A binder to this site on a MoaF-related domain-containing protein from Bacillus faced two kinds of chemistry at once. The target's strands displayed aromatic and aliphatic side chains, while the surrounding loops offered lysines, acidic residues and exposed backbone. An antibody Fv had to cover the greasy surface while finding partners for the polar groups beside it.

The target sequence was: MQTFIGRKVKVSYENGLVFQVNYLSETKLRWEALEGPKKGQAGEETITSMEVRPGIYFLNWVEEDGLTISQILNLHEMKLNTFMTFDQGEGRQSLFETAIVEDLSAK

The starting Fv was: VH: QVQLVQSGAEVKKPGASVKVSCKAFGYTFTTYDIHWVRQAPGQGLEWVGWINLKDGLTRYAQKFQGRVTMTRDTSISTAYMELSRLRSDDTAVYYCARDLKRPFLSGLEYWGQGTMVTVSS VL: DIQMTQSPSSVSASVGDRVTIACQASQSIYDWLNWYQQRPGKAPQLLIYKASLLGSGVPSRFSGSGSGTDFTLTINSLQPEDFATYYCQQVLEAPLTFGGGTKLEIK

Predicted structure:
Amino acid sequence: MQTFIGRKVKVSYENGLVFQVNYLSETKLRWEALEGPKKGQAGEETITSMEVRPGIYFLNWVEEDGLTISQILNLHEMKLNTFMTFDQGEGRQSLFETAIVEDLSAK
Amino acid sequence: QVQLVQSGAEVKKPGASVKVSCKAFGYTFTTYDIHWVRQAPGQGLEWVGWINLKDGLTRYAQKFQGRVTMTRDTSISTAYMELSRLRSDDTAVYYCARDLKRPFLSGLEYWGQGTMVTVSS
Amino acid sequence: DIQMTQSPSSVSASVGDRVTIACQASQSIYDWLNWYQQRPGKAPQLLIYKASLLGSGVPSRFSGSGSGTDFTLTINSLQPEDFATYYCQQVLEAPLTFGGGTKLEIK
């Protein structure tokens, strides 16, 4: 199993959101919303990544407004677990979401 | 303090166009989407569309496609909605509203005061 | 388009009452359902997002529940300021349609 770098994947969350994600480097990804309230929007994120072990990666980033994202990408099980925190009103809120991953870069 | 301030009321004839502005205060303008929602007198809320303020991407309700254009000027933190070929049933209060954090959330947290657009012959 | 049906269209109640308002989607929207309060002559205000999460500054007497197609807004111990019109909105896919509204009137 090769690293996550250079892969294009489809990420389908249990909450109905769907994204296409390109892992451009160990510090960069690009995403596009395929389904959900923001369908058609895209972005690029600067990430911190770590190999937990071959095929399992811990990805993290902080967005401009303080949204934090922590993900475990498991390329053996083709699953993504995402924990995020954000400010909403008078408190710090969090969400935990699970997704199925499909590798779109396979021949 | 987050605030959205809209342009003043407009009276238009059928066939004309109207452009409503929405100036944002108290936050980084480009990090949140702006939605436009209208409300005809005595009626419910109707979603018109959104604009992503960083790149200008838009999504419109199909019934407005071809008649609505949403734009922004990031140098003055202002979003715009232009509606063309006005009809009497476009008479409504038009609200701008700021969405929650993309892409995992949606909710219109902060609203402008509304702009009344009256279309009459 | 996803249709949103609210019931009842109006309800009369007294201060201190418990009120429930229903909202039904024409297809599953998971938990992508928001509630808004609109006082006469005012812009709407976000009450509930993600079906059950309280918006900023919203009193705990408001609660939301449901997933899929059937959703409920509950107001416990009605206060004078709660007499307003309430709207649900689906935010899964454009057009991000609102329900027809429920007017809550003082008895």

All structures and outcomes here were computed from a structural model, and none was verified by measurement. The prefixes H: and L: mark the antibody's heavy and light chains, and residues without a prefix belong to the target. Numbering is sequential along each chain. Each round was built on and compared with the working design, the best variant up to that point.

Round 1 tried H:N52Y/L:Y30K, and computed binding stayed about the same. In CDR-H2, tyrosine still lay against Q41 but gave up the asparagine's hydrogen bond to it. In CDR-L1, lysine kept the contacts with N15 and G16 and added a hydrogen bond to the E14 backbone. A loss and a gain may have cancelled, and neither change was kept.

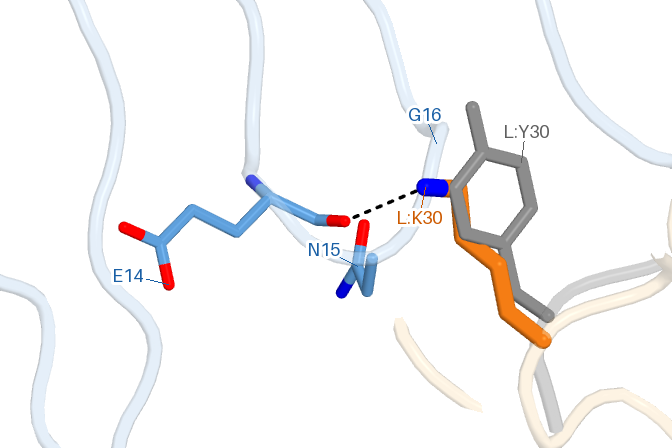
L:Y30K beside E14, N15 and G16, with the old side chain gray, the new one orange and target residues blue. These views use one predicted model apiece and draw its polar contacts as dashes; the text follows the consensus of the predictions, so the two can differ.

In round 2, H:R59Y underperformed in silico and was dropped. The CDR-H2 arginine had rested against K39 and donated a hydrogen bond to its backbone, whereas tyrosine found no stable partner. Nearby, H:W50 lost its hold on P37 and K38, so the cost may have come from a wider disturbance along this target loop.

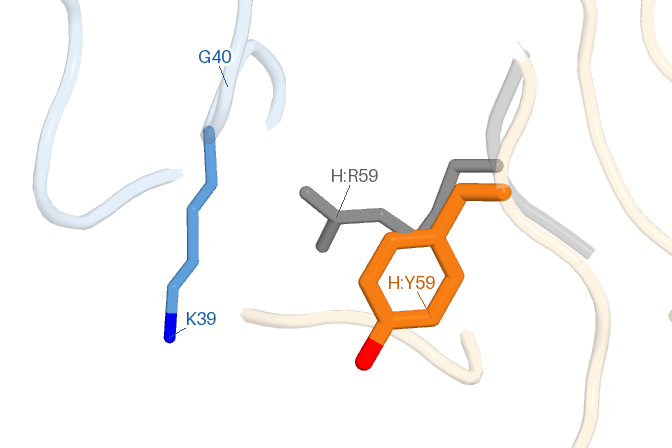
H:R59Y with target residues K39 and G40.

Round 3 combined H:R102K/L:S56I and scored level with the working design, which stayed in place. The CDR-H3 residue retained its positive charge but traded contact with K38 for contact with L67. In CDR-L2, isoleucine only grazed Q88, much as serine had, so its extra hydrophobic surface probably had little to cover.

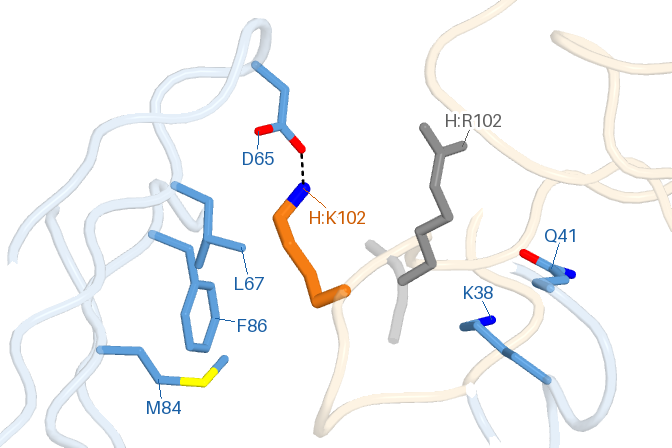
H:R102K among K38, Q41, D65, L67, M84 and F86.

The predicted effect of H:L100I/L:S56G in round 4 was neutral, and the pair was set aside. Leucine in CDR-H3 had hardly reached the target, while isoleucine leaned on Q88 and bonded to K38 through its backbone. The glycine remained peripheral. Elsewhere, H:R102 gained a salt bridge to D65 as H:D33 lost its bridge to K38, suggesting an exchange of interactions with little net benefit.

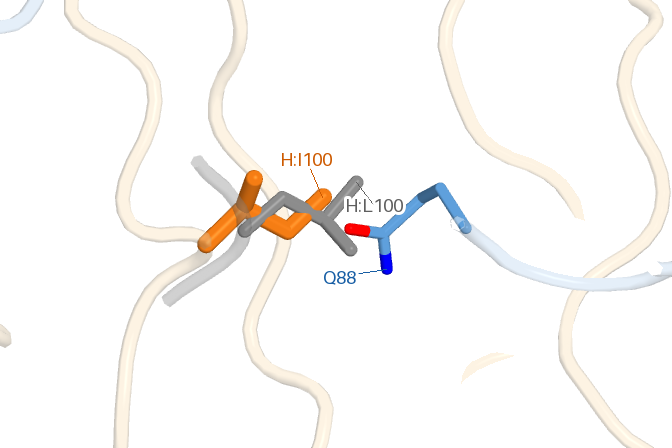
H:L100I next to target residue Q88.

Round 5 tested L:Y30H, which left computed binding essentially unchanged and was not retained. Histidine preserved the tyrosine's contacts with N15 and G16 and reached the E14 backbone, as lysine had. A hydrogen bond at an exposed edge often merely replaces one to water, which could explain why this one brought no advantage.

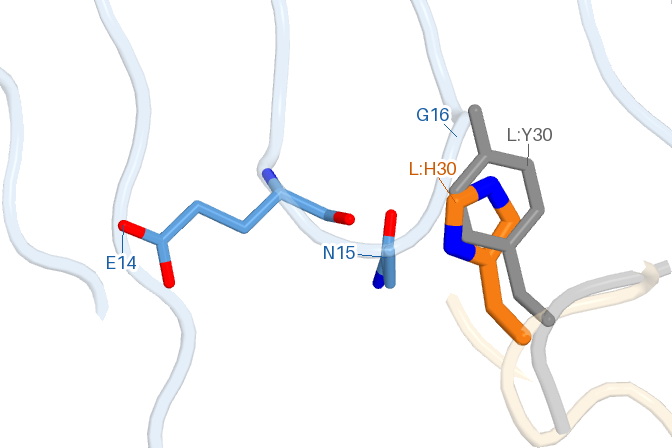
L:Y30H alongside E14, N15 and G16.

Round 6 introduced H:L105E/L:W32I, and computed binding went down. The CDR-H3 leucine had lain on F86, but glutamate contacted L95 instead, bringing a charge to a hydrophobic patch. In CDR-L1, isoleucine kept L17 while losing the tryptophan's contact with P37 and its hydrogen bond to the N15 backbone. Either change could have been responsible, and both were discarded.

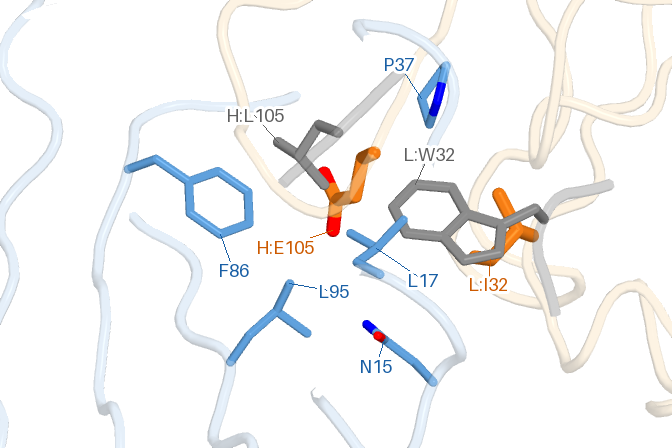
H:L105E/L:W32I with N15, L17, P37, F86 and L95.

In round 7, H:K101F outperformed the starting sequence in silico and became the working design. The CDR-H3 lysine had formed a salt bridge with D65, and phenylalanine stayed against that residue without the charge. H:T31 and H:Y32 now met D65 too, and H:K54 paired with E64, although H:R59 let go of K39. A closer fit of the neighboring loops around this acidic stretch plausibly outweighed the losses.

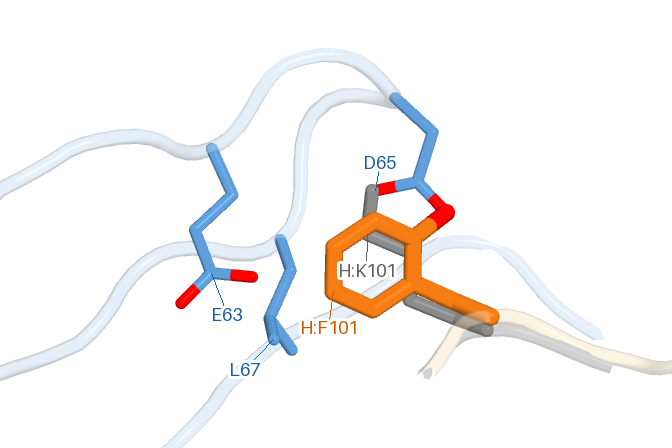
H:K101F near E63, D65 and L67.

Round 8 added L:S56N, with no appreciable predicted effect. Serine had skimmed Q88 and G89, and asparagine settled more closely on G89. This small contact at the margin apparently mattered little, and the working design kept its serine.

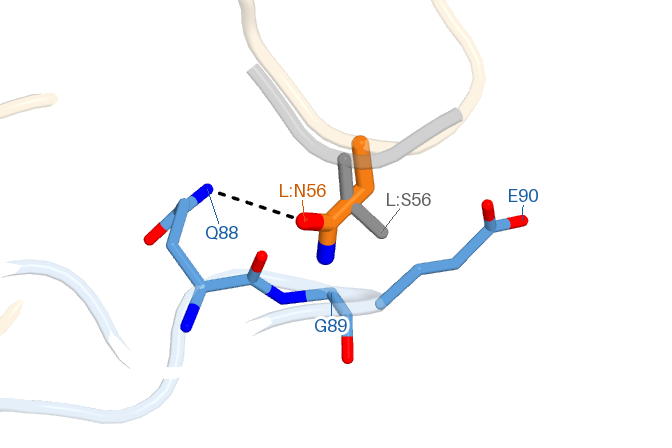
L:S56N beside Q88, G89 and E90.

H:R102H, in round 9, scored about even with the working design and was not adopted. By this stage the arginine only brushed Q41 and E63, and histidine was similarly loose near K38 and E63. Together with the earlier lysine variant, this suggested that little depended on the arginine side chain.

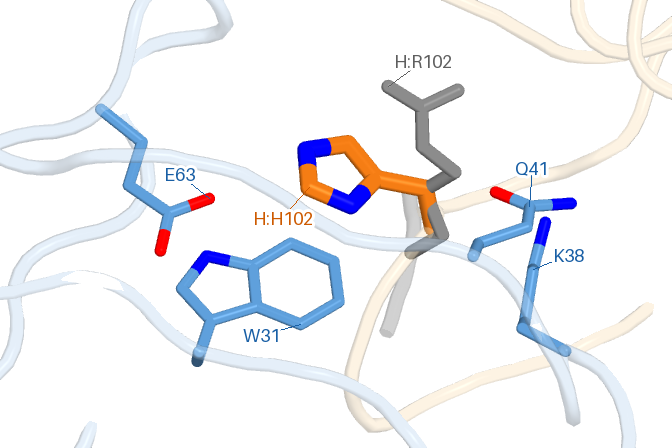
H:R102H with W31, K38, Q41 and E63.

Round 10 made the change H:W50H, which was predicted to weaken binding. The CDR-H2 tryptophan had donated a hydrogen bond to the P37 backbone while lying against K38 and Q41. Histidine can also donate, but it retained only a glancing contact with P37, probably because its smaller ring could not span the same distance. Tryptophan stayed.

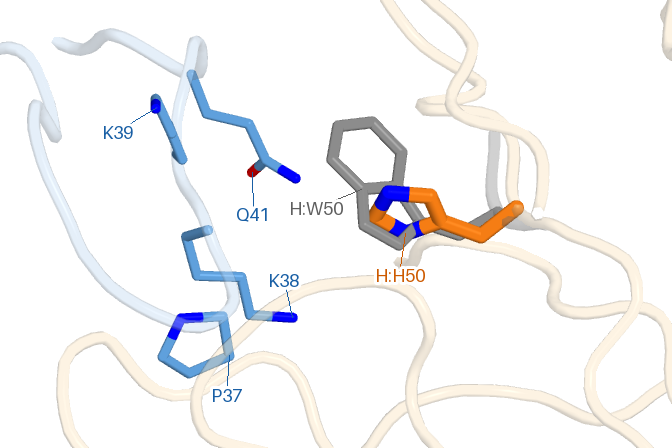
H:W50H facing P37, K38, K39 and Q41.

With H:F101H in round 11, computed binding held steady. Phenylalanine's contact with D65 gave way to faint contacts with K38, Q41 and D65. The benefit seen in round 7 therefore seemed not to require phenylalanine itself, and may have come from having a ring here or from removing lysine. The working design kept H:F101.

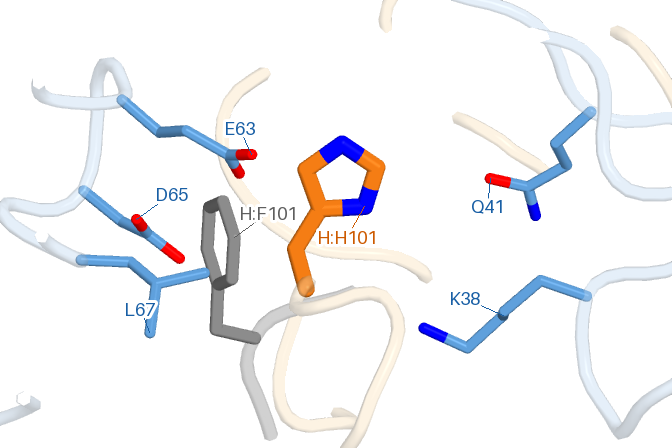
H:F101H among K38, Q41, E63, D65 and L67.

Round 12 tried H:F104L, which performed on a par with the working design in silico. The CDR-H3 phenylalanine had covered Y13, L17, F19 and M84 on the target's strands, and leucine reached only F19 and M84. New contacts elsewhere, including L:L96 with P37 and H:R59 with the K39 backbone, may have compensated. The smaller hydrophobic residue was tolerated but not carried forward.

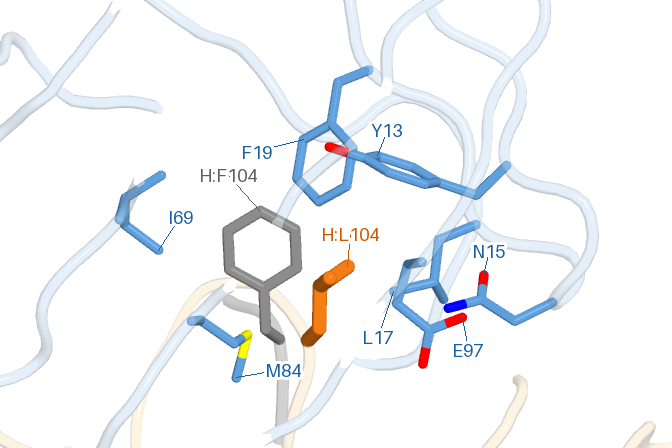
H:F104L with target residues including Y13, L17, F19, I69 and M84.

In round 13, L:G55A made no clear difference to predicted binding and was left out. This CDR-L2 position went from grazing G89 to grazing Q88, so the added methyl group presumably buried very little surface.

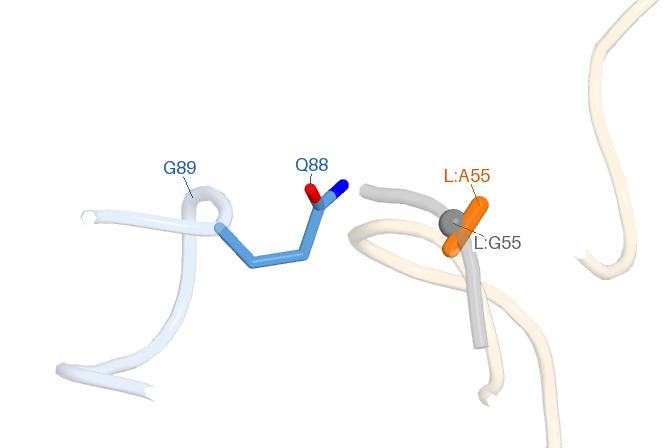
L:G55A near Q88 and G89.

For H:D33Q in round 14, the predicted effect was negative. The CDR-H1 aspartate had accepted a hydrogen bond from Q41, whereas the longer, neutral glutamine bonded to K38. Meanwhile H:W50 lost its contacts with P37 and K38. Removing a negative charge near the target lysine and unsettling the tryptophan were both plausible costs, and aspartate was retained.

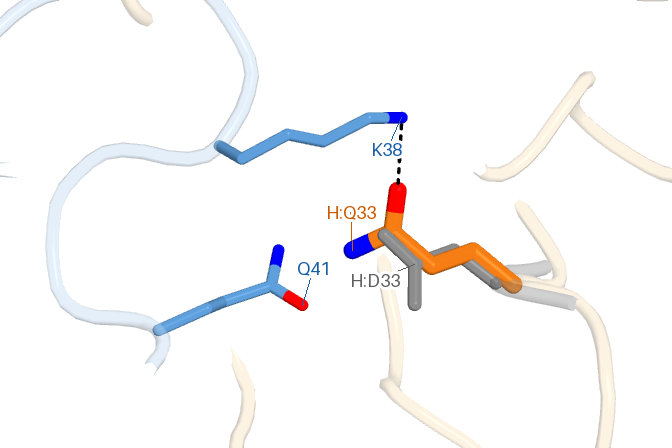
H:D33Q beside K38 and Q41.

Round 15 tested H:W50F, which scored below the working design and was rejected. Phenylalanine had no side-chain donor for the P37 backbone and made only slight contact with P37 and Q41. Since neither a polar nor a nonpolar smaller ring could stand in, the position appeared to need tryptophan's combination of breadth and a well-placed donor.

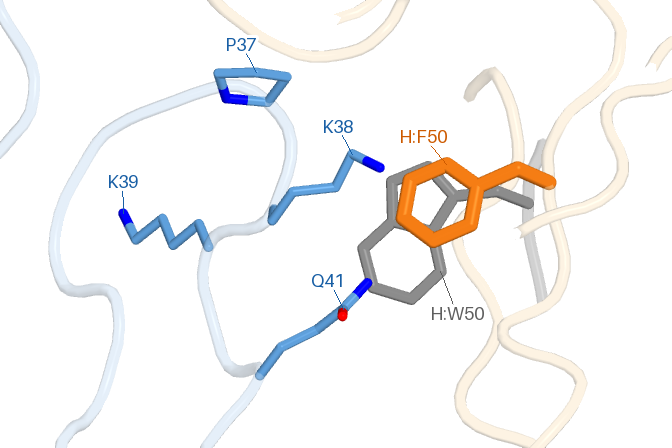
H:W50F facing P37, K38, K39 and Q41.

Round 16 changed adjacent CDR-H3 residues with H:P103K/H:F104Y, and computed binding went up. Proline had contacted F19, while lysine lay along F19 and W31 and formed salt bridges with E45 and E63. Its hydrocarbon stem and charged tip seemed well suited to aromatic residues bordered by acids. Tyrosine kept the phenylalanine's contacts with F19 and M84 but shifted from Y13 and L17 to L67 and I69. Neither change was tested alone, so the credit belonged to the pair, and both joined H:K101F in the working design.

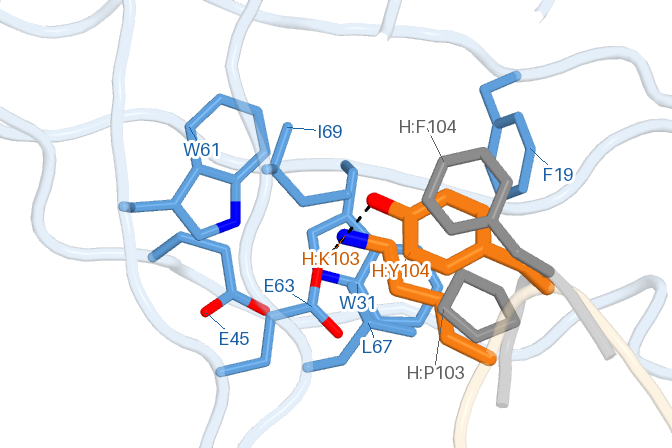
H:P103K/H:F104Y among F19, W31, E45, W61, E63, L67 and I69.

In round 17, L:W32N was predicted to strengthen binding and entered the working design. Asparagine gave up the tryptophan's packing against N15 and L17 but preserved the hydrogen bond to the N15 backbone, which isoleucine had lost in round 6. Elsewhere, H:Y104 reached Y13, H:E109 regained a hydrogen bond to Q88, and the H:R102 backbone bonded to D65. A compact donor may have allowed CDR-H3 to settle more favorably.

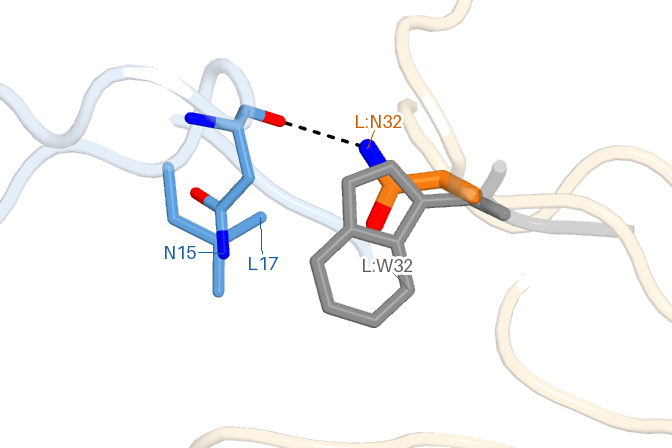
L:W32N next to N15 and L17.

Round 18 paired L:L92E/L:L96R in CDR-L3 and scored far below the working design. The leucines had rested on G16 and P37, respectively. Glutamate largely withdrew from the target, while arginine bonded to the P37 backbone but brought its positive charge close to K38. H:W50 lost its own bond to P37 and its contact with K38, and H:R59 lost its bond to K39. Repulsion and competition for the backbone were likely contributors, though the glutamate's share could not be separated. Neither change was kept.

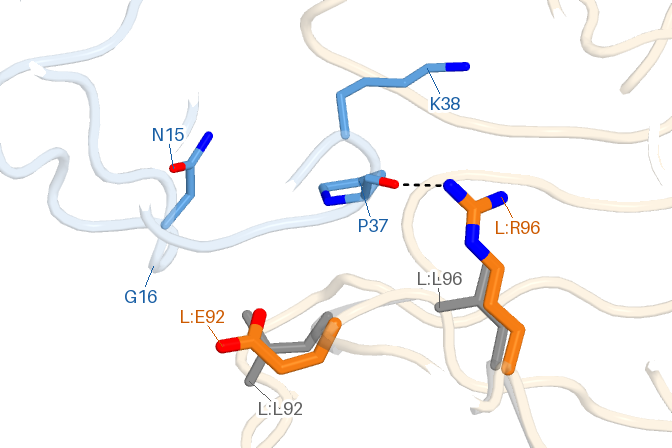
L:L92E/L:L96R with N15, G16, P37 and K38.

The best design overall came from round 17, carried H:K101F/H:P103K/H:F104Y/L:W32N, and far outperformed the start in silico, with a confidently predicted interface.

Its sequence was: VH: QVQLVQSGAEVKKPGASVKVSCKAFGYTFTTYDIHWVRQAPGQGLEWVGWINLKDGLTRYAQKFQGRVTMTRDTSISTAYMELSRLRSDDTAVYYCARDLFRKYLSGLEYWGQGTMVTVSS VL: DIQMTQSPSSVSASVGDRVTIACQASQSIYDNLNWYQQRPGKAPQLLIYKASLLGSGVPSRFSGSGSGTDFTLTINSLQPEDFATYYCQQVLEAPLTFGGGTKLEIK

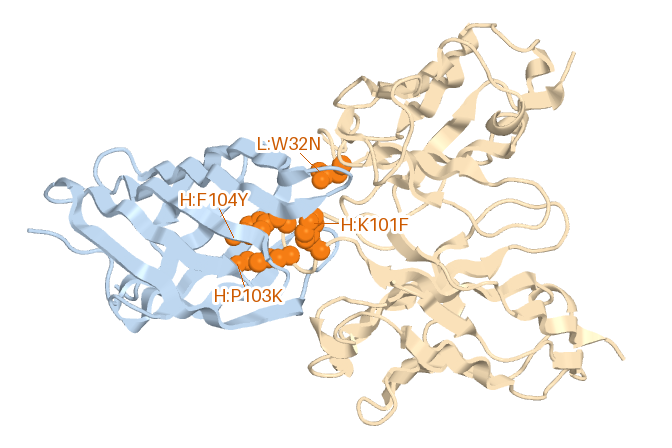
The whole final complex, with the target pale blue, the binder pale orange and side chains that differ from the start as orange spheres.

Taken together, the predictions favored a binder that held the target's stretch from P37 to Q41 closely. Tryptophan at H:50 appeared central, since every variant that lost its bond to the P37 backbone underperformed. Around it, the best design used H:D33 and H:D99 to pair with K38, H:D33 and H:N52 to bond to Q41, and the long donor H:R59 to reach the K39 backbone.

Over the strands, the models favored lysine at H:103 together with tyrosine at H:104, covering the hydrophobic surface around F19 while pairing with E63, and retained leucine at H:105 against F86 and L95. A ring at H:101, either phenylalanine or histidine, suited the region by D65, and a small donor at L:32 suited the N15 backbone. The changes tried at H:102, L:30, L:55 and L:56 offered little. The predictions argued against smaller rings at H:50, glutamine at H:33 and tyrosine at H:59. On the less certain evidence of paired changes, they also discouraged removing the donor at L:32 or putting charges in place of the leucines at H:105, L:92 and L:96, especially a positive charge beside K38.